Shaping a small helical binder for a ToxN/AbiQ family toxin

An exposed isoleucine stands out on one helix of this target, a ToxN/AbiQ family toxin from a type III toxin-antitoxin system in Eubacteriales. Several side chains of the starting design, an 87-residue minibinder, gather around it. Every structure and binding outcome here is computed, and none is measured.

Target sequence: MGRLKFYEVDSEYLDFLQKSEIDERGFTKVPYHNYENNNKFVCGVVLSFENFNYYAPISSYSIQQKDNILIKDKKGKVKGSIRFNYMFPVPYTCLKCKDFSKEKSESYKHLLFTEYKFCVEKQEEIKNKAKRTYKKVVNKLSPSLLKNSCDFKLLEQKCIEYCIKNNIQHKEIEVDKEVAATKLKKTT

Starting binder: MSLIKEVAKKLNKKDRKILRILIRELRKAKKADKKTRKKILKKALKIVKKADSKELKLLIKIAYEANSRTVVSIVLLIFKQTLKALQ

Structure prediction before any mutation:
């Protein structure tokens, strides 16, 4: 099973998932991609199931819950959490590895490195928790968890729909081929 | 516009016949073991080559490449919803 890494997720894909969940449920639990001065990022692959790869957000939220894991430094101080109820499937083409060297704040770089080391060290626990959370949500074992989680089965369908729709979008863009043909790459 | 509506809007009579055949084949594939499922999906690829709809072709290609019960079930659901949208 592959080593955990940190990624940024394409904002157009996130917007699509959010809108899809709102249309079906009246609300969304899919994270937004920005918060003020820092882009949100995800940890993955935390779960690989039936050709879907799931990614879980890393958050500053510091209260222990059943469906998170607190991230702690070597002194045991809580630095944030991994929140599995907000995990979601992402196609490979919608990911970009997070490059820590581009962060301007030294304190933020140190936080990212601390979080990364924790995730690598604890990756079996992280993957096991992701699997348990997935089963609880899809089997509807907890009404509270279901309400407070992404609708994983819905988002799996929407992930496939996005990939198909992207191909349609790329074909329409390719009508403009003479100007930028060598630089446009299909993202599917 | 949703993928379902986009697909339904573009289907001609030939594609609608092909869609019904693909639904039948995917129901079989969903119940089959991995080896038999691959054979059924390969048949579905040949069938969908006759379609004009790019979306039907891409969806079957995704199902074939994945060869998983979950992905077959999702593609089947999309096809059933498309058929319903035509009614």
């Amino acid at each position: 099973m592959g080593r955990l890494k940190f990624y940024e997720v394409d904002s157009e894909y996130l917007d699509f998932l959010q809108k899809s969940e709102i249309d079906e449920r009246g609300f969304t639990k899919v994270p937004y991609h920005n918060y003020e001065n820092n882009n949100k990022f995800v940890c993955g692959v935390v779960l690989s199931f039936e050709n879907f790869n799931y990614y879980a957000p890393i958050s500053s939220y510091s209260i222990q819950q059943k469906d998170n894991i607190l991230i702690k430094d070597k002194k045991g101080k809580v630095k944030g959490s991994i929140r599995f109820n907000y995990m979601f499937p992402v196609p490979y083409t919608c990911l970009k590895c997070k490059d820590f060297s581009k962060e301007k704040s030294e304190s933020y770089k140190h936080l990212l490195f601390t979080e990364y080391k924790f995730c690598v060290e604890k990756q079996e626990e992280i993957k096991n928790k992701a699997k348990r959370t997935y089963k609880k949500v899809v089997n509807k074992l907890s009404p509270s968890l279901l309400k407070n989680s992404c609708d994983f089965k819905l988002l799996e369908q929407k992930c496939i729909e996005y990939c198909i729709k992207n191909n349609i979008q790329h074909k329409e863009i390719e009508v403009d081929k003479e100007v930028a043909a060598t630089k446009l790459k299909k993202t599917t | 516009m949703s993928l379902i509506k986009e697909v339904a809007k573009k289907l001609n009579k030939k594609d609608r016949k092909i869609l019904r055949i693909l639904i039948r084949e995917l129901r079989k594939a969903k119940k089959a073991d991995k080896k038999t499922r691959k054979k059924i999906l390969k048949k579905a690829l040949k069938i969908v080559k006759k379609a004009d709809s790019k979306e039907l072709k891409l969806l079957i290609k995704i199902a074939y490449e994945a060869n998983s019960r979950t992905v077959v079930s999702i593609v089947l659901l999309i096809f059933k919803q498309t058929l319903k949208a035509l009614q």

That isoleucine is Ile164. The site continues along its helix past Ile160 and Gln157, and across to the target's Glu50, Asn51 and Phe52. Each trial makes swaps in the working design, the best binder so far.

1. Binder Val71, on helix 5, lightly brushes the target's Glu50, Asn51, Phe52 and Ile160. The predicted outcome of Val71 to Lys is a large loss of binding. The variant has no reliable placement, probably because a long, charged side chain suits this partly oily spot poorly. Val71 stays.

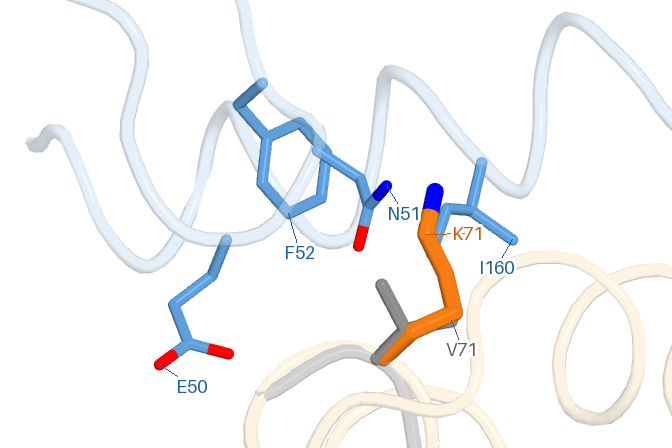
Val71 to Lys, laid onto the earlier pose, with the old side chain gray, the new one orange and target Glu50, Asn51, Phe52 and Ile160 blue. Each close-up shows one of several predicted models, with close polar atoms joined by dashes; only those that persist from model to model count as bonds in the text.

2. Binder Ile4, on helix 1, has no steady contact with the target. With Ile4 to Pro, the binder is predicted to bind more avidly. Proline only grazes target Glu161, but it often suits a helix's first turn and may help position its neighbours. Pro4 joins the working design.

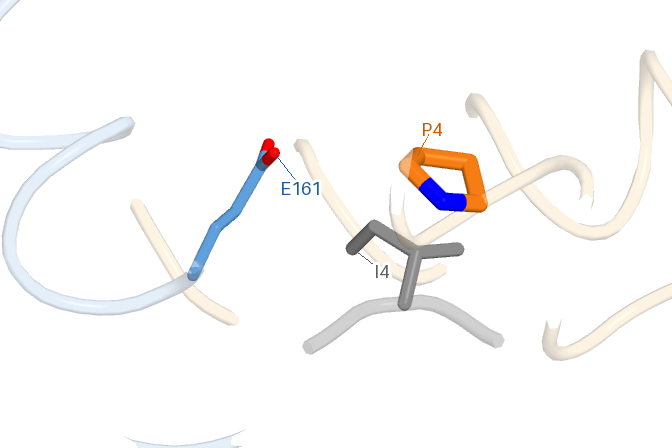
Ile4 to Pro, with target Glu161.

3. Gln81 to Ser shortens a helix 5 residue that hydrogen-bonds to target Gln157. Predicted affinity decreases. The bond disappears, as does binder Ile78's contact with Gln157, suggesting that this end of the helix sits less snugly. The swap is dropped.

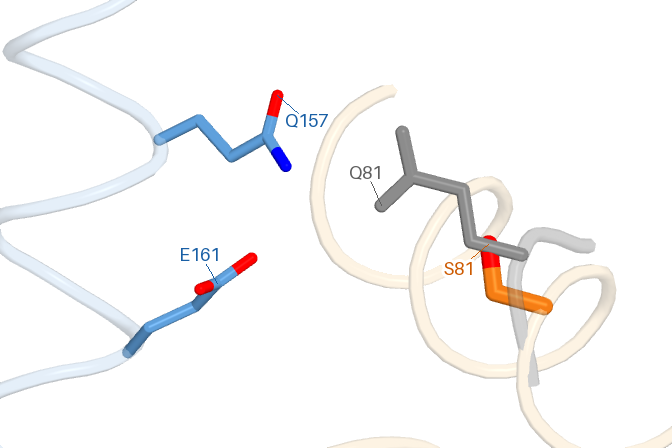
Gln81 to Ser, with target Gln157 and Glu161.

4. Glu55 to Asp trims a helix 4 side chain resting against target Ile164. The swap is predicted to be strongly affinity-reducing, and no dependable complex emerges. The charge is unchanged, so shorter reach or aspartate's weaker taste for helices may be responsible. Glu55 stays.

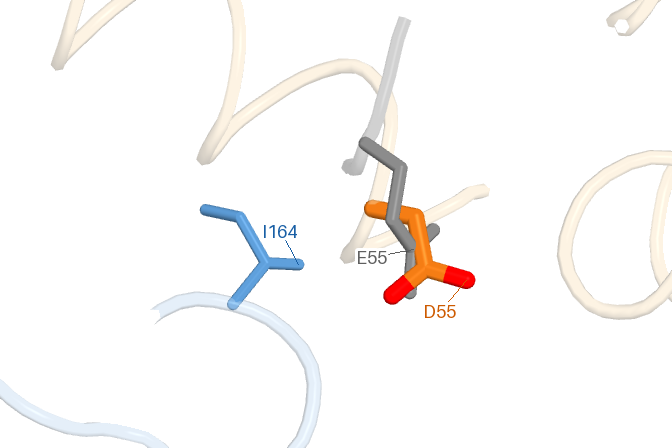
Glu55 to Asp, with target Ile164.

5. Lys9 to Arg comes with Ala66 to Ser. Binder Lys9 has no steady target partner, while Ala66 skims target Asn51. The computed outcome is a loss of binding. Contacts at both positions are essentially unchanged and do not explain it. Neither swap is kept.

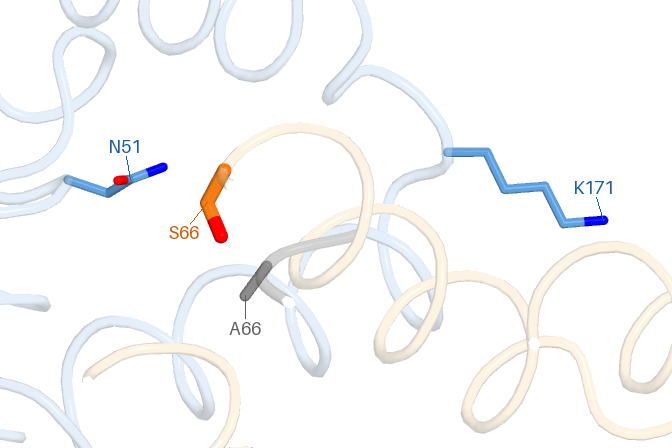
Ala66 to Ser, with target Asn51 and Lys171.

6. Binder Leu58, on helix 4, leans on target Ile164. With Leu58 to Ser, the binder is expected to bind about as before. Serine hardly reaches Ile164, which suggests that leucine's oily contact is dispensable. The working design is unchanged.

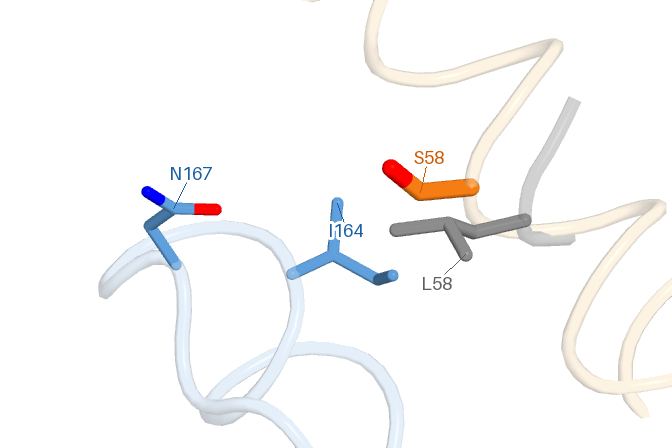
Leu58 to Ser, with target Ile164 and Asn167.

7. Leu3 to Pro is paired with Glu65 to Ala. Binder Leu3 lies against target Glu161, Ile164 and Lys165, and Glu65 grazes target Lys171. Predicted affinity falls steeply, with no trustworthy placement. Losing leucine's broad contact is a plausible cause, though the swaps cannot be separated. Both are dropped.

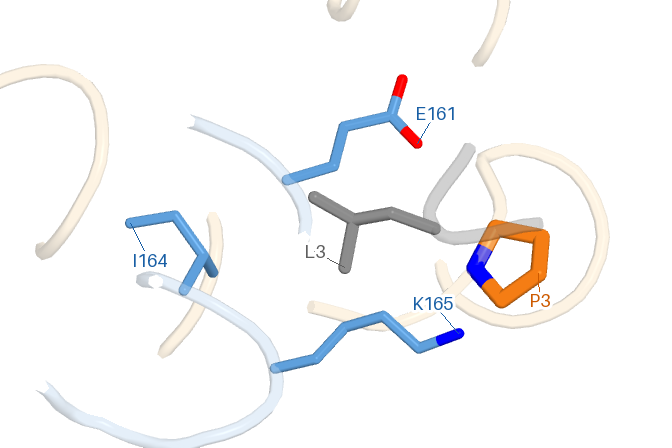
Leu3 to Pro, laid onto the earlier pose, with target Glu161, Ile164 and Lys165.

8. Ile74 to Val removes a carbon from a helix 5 residue nestled among target Phe52, Glu156, Gln157 and Ile160. The prediction marks it as sharply affinity-reducing. No convincing complex forms in the model, perhaps because valine underfills this hollow. Ile74 stays.

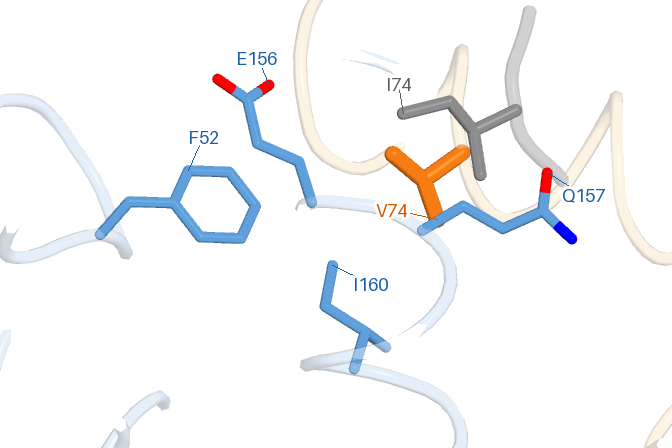
Ile74 to Val, with target Phe52, Glu156, Gln157 and Ile160.

9. Glu6 to Arg accompanies Thr70 to Ile. Binder Glu6 forms a salt bridge with target Lys165, and Thr70 rests on target Glu50. The predicted outcome is a large loss of binding, leaving the binder's position uncertain. Arginine may repel Lys165, and isoleucine may fit poorly beside Glu50. Either could be responsible, and neither is kept.

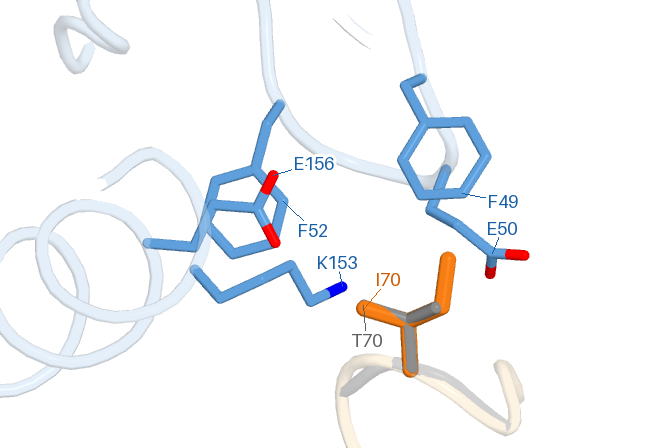
Thr70 to Ile, laid onto the earlier pose, with target Phe49, Glu50, Phe52, Lys153 and Glu156.

10. Thr70 to Phe changes that same neighbour of target Glu50 on its own. The binder is predicted to bind far less avidly and cannot be placed reliably. An aromatic ring is probably too bulky at the start of helix 5, against this charged edge. Thr70 stays.

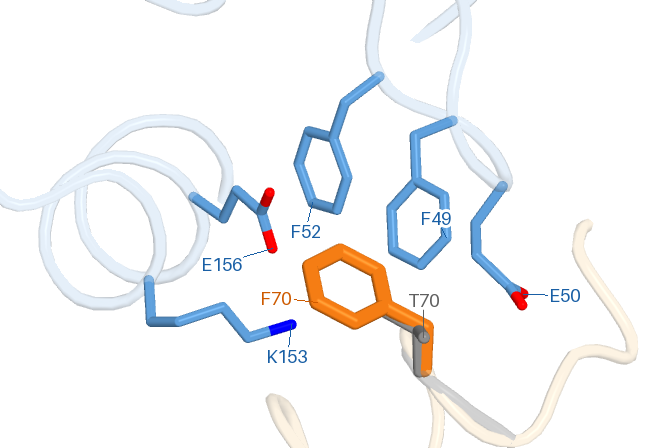
Thr70 to Phe, laid onto the earlier pose, with target Phe49, Glu50, Phe52, Lys153 and Glu156.

11. Leu58 to Gln comes with Val71 to Ile. Binder Leu58 sits against target Ile164, while Val71 just brushes target Asn51 and Ile160. Predicted affinity increases. Gln58 keeps the Ile164 contact, and Ile71 now presses against target Phe52. A little more oily bulk may suit the spot that lysine did not, although neither swap is tested alone. Both enter the working design.

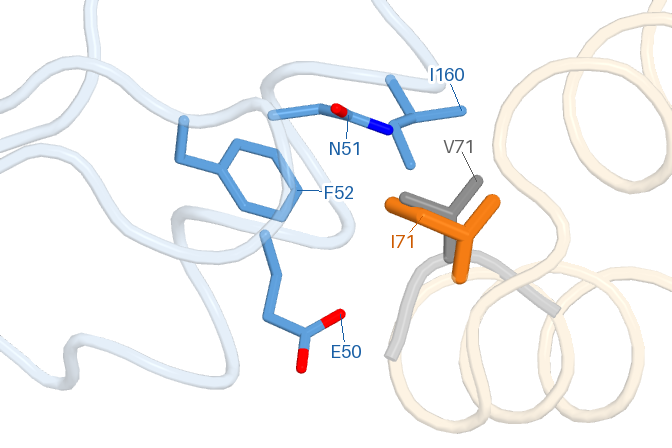
Val71 to Ile, with target Glu50, Asn51, Phe52 and Ile160.

12. Leu59 to Gly removes a helix 4 side chain that contacts target Ile164. The swap is computed to be affinity-enhancing. Glycine scarcely meets Ile164, but binder Gln58 now lies against target Asn167 and hydrogen-bonds to the backbone of Ile168, while binder Ile62 reaches target Cys163. Hydrogen bonds from the binder's Met1 backbone to target Lys165, and from its Ser68 to target Glu50, are lost. Removing bulk may let helix 4 settle into a better fit. Gly59 is carried forward.

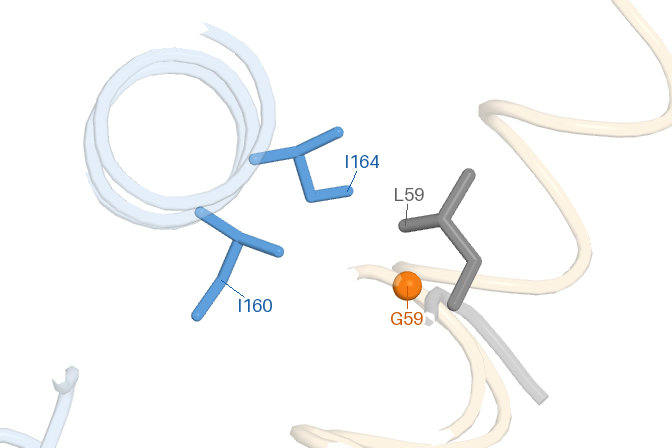
Leu59 to Gly, with target Ile160 and Ile164.

13. Binder Leu3 still spans target Glu161, Ile164 and Lys165. The predicted outcome of Leu3 to Lys is a loss of binding. Lysine finds no steady partner, and the binder also loses Glu6's salt bridge to Lys165 and Gln81's hydrogen bond to Gln157. An oily side chain here probably helps hold helix 1 against the target. Leu3 stays.

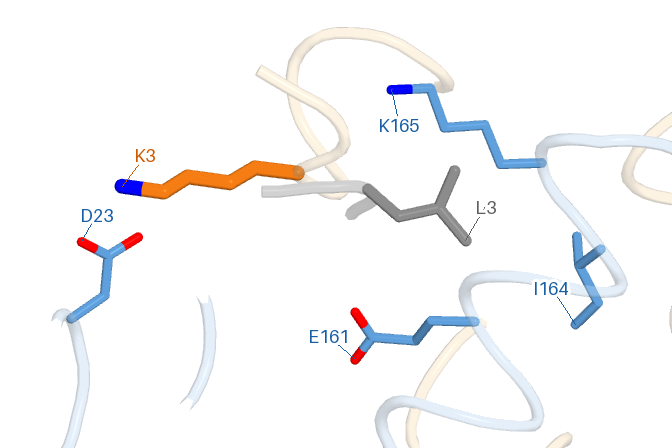
Leu3 to Lys, with target Asp23, Glu161, Ile164 and Lys165.

14. Val7 to Ile is paired with Thr70 to Val. Binder Val7 has no steady target contact, while Thr70 now both touches and hydrogen-bonds to target Glu50. With these swaps, the binder is expected to bind less avidly. Val70 keeps the contact but lacks a hydroxyl for the bond. Target Asn51 trades its links to binder Ser68 and Ile71 for links to Ala66, and binder Ile78 leaves target Ile160. The missing hydroxyl is a likely cause, though Ile7 could contribute without touching the target. Both swaps are dropped.

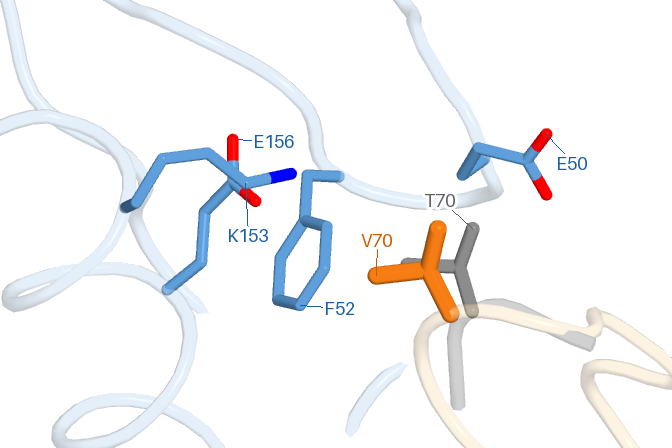
Thr70 to Val, with target Glu50, Phe52, Lys153 and Glu156.

15. Ile74 to Ser replaces the binder side chain seated among target Phe52, Glu156, Gln157 and Ile160. Modelled affinity decreases. Ser74 touches Ile160 and makes a backbone hydrogen bond to Gln157, but binder Gln81 loses its own bond there. Binder Ala66 and Thr70 gain contacts with target Asn51 and Phe52, respectively. As with valine, the hollow is probably underfilled. This milder loss comes in a different working design, so it does not rank serine above valine. Ile74 stays.

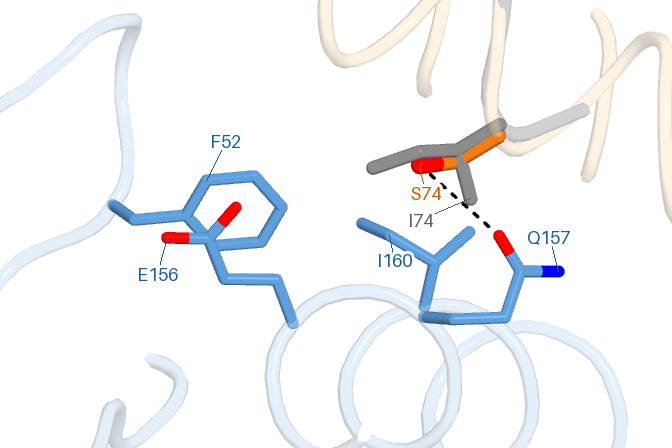
Ile74 to Ser, with target Phe52, Glu156, Gln157 and Ile160.

16. Gln81 to Asn shortens the binder side chain that hydrogen-bonds to target Gln157, while keeping its amide. The swap is predicted to be roughly affinity-neutral. Asn81 makes no steady contact, so the bond looks dispensable here, and its loss alone may not explain the earlier serine result. Gln81 stays.

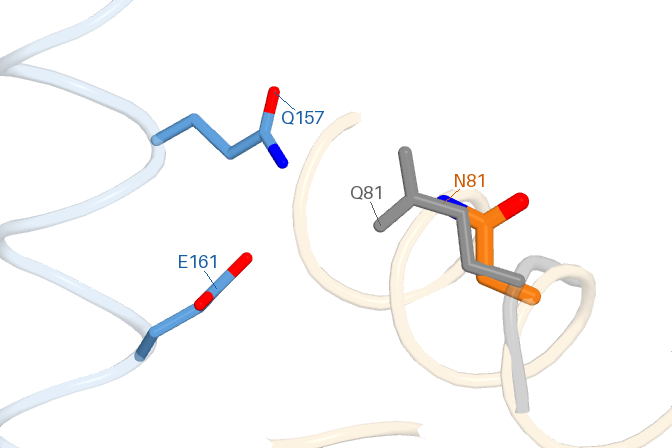
Gln81 to Asn, with target Gln157 and Glu161.

The best design overall is that of trial 12, carrying Ile4 to Pro, Leu58 to Gln, Leu59 to Gly and Val71 to Ile. Its interface is confidently modelled, and its predicted binding is far better than that of the start.

Final binder: MSLPKEVAKKLNKKDRKILRILIRELRKAKKADKKTRKKILKKALKIVKKADSKELKQGIKIAYEANSRTIVSIVLLIFKQTLKALQ

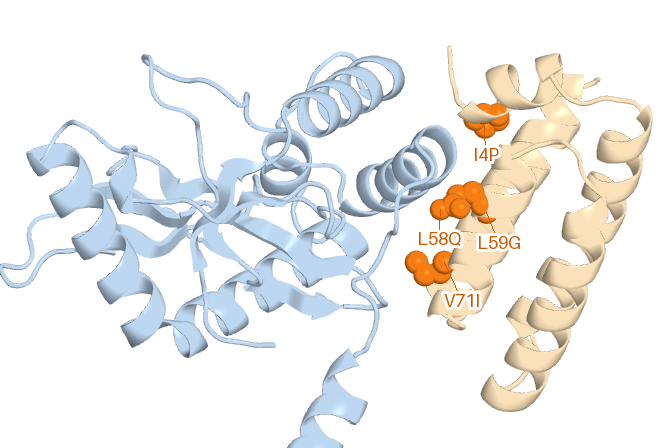
The final complex, with the target pale blue, the binder pale orange and side chains that differ from the start as orange spheres.

The predictions favor a binder with well-fitted oily side chains at both ends of the site. Leu3 covers the region around target Ile164, while Ile74, flanked by Ile71 and Ile78, covers the patch around target Phe52 and Ile160. Beside Ile164, they favor glutamate's length at binder position 55 and the room left by glycine at 59, with a polar Gln58 able to reach the target backbone. Proline is preferred to isoleucine at position 4.

At the rim, the favored design has a small, hydroxyl-bearing Thr70 for target Glu50, Ser68 for target Asn51 and an acidic Glu6 for target Lys165, though these bonds are not tested in isolation. Position 81 accepts either amide side chain. The predictions argue against lysine at 3 or 71, aspartate at 55, an aromatic ring at 70, smaller side chains at 74 and serine at 81.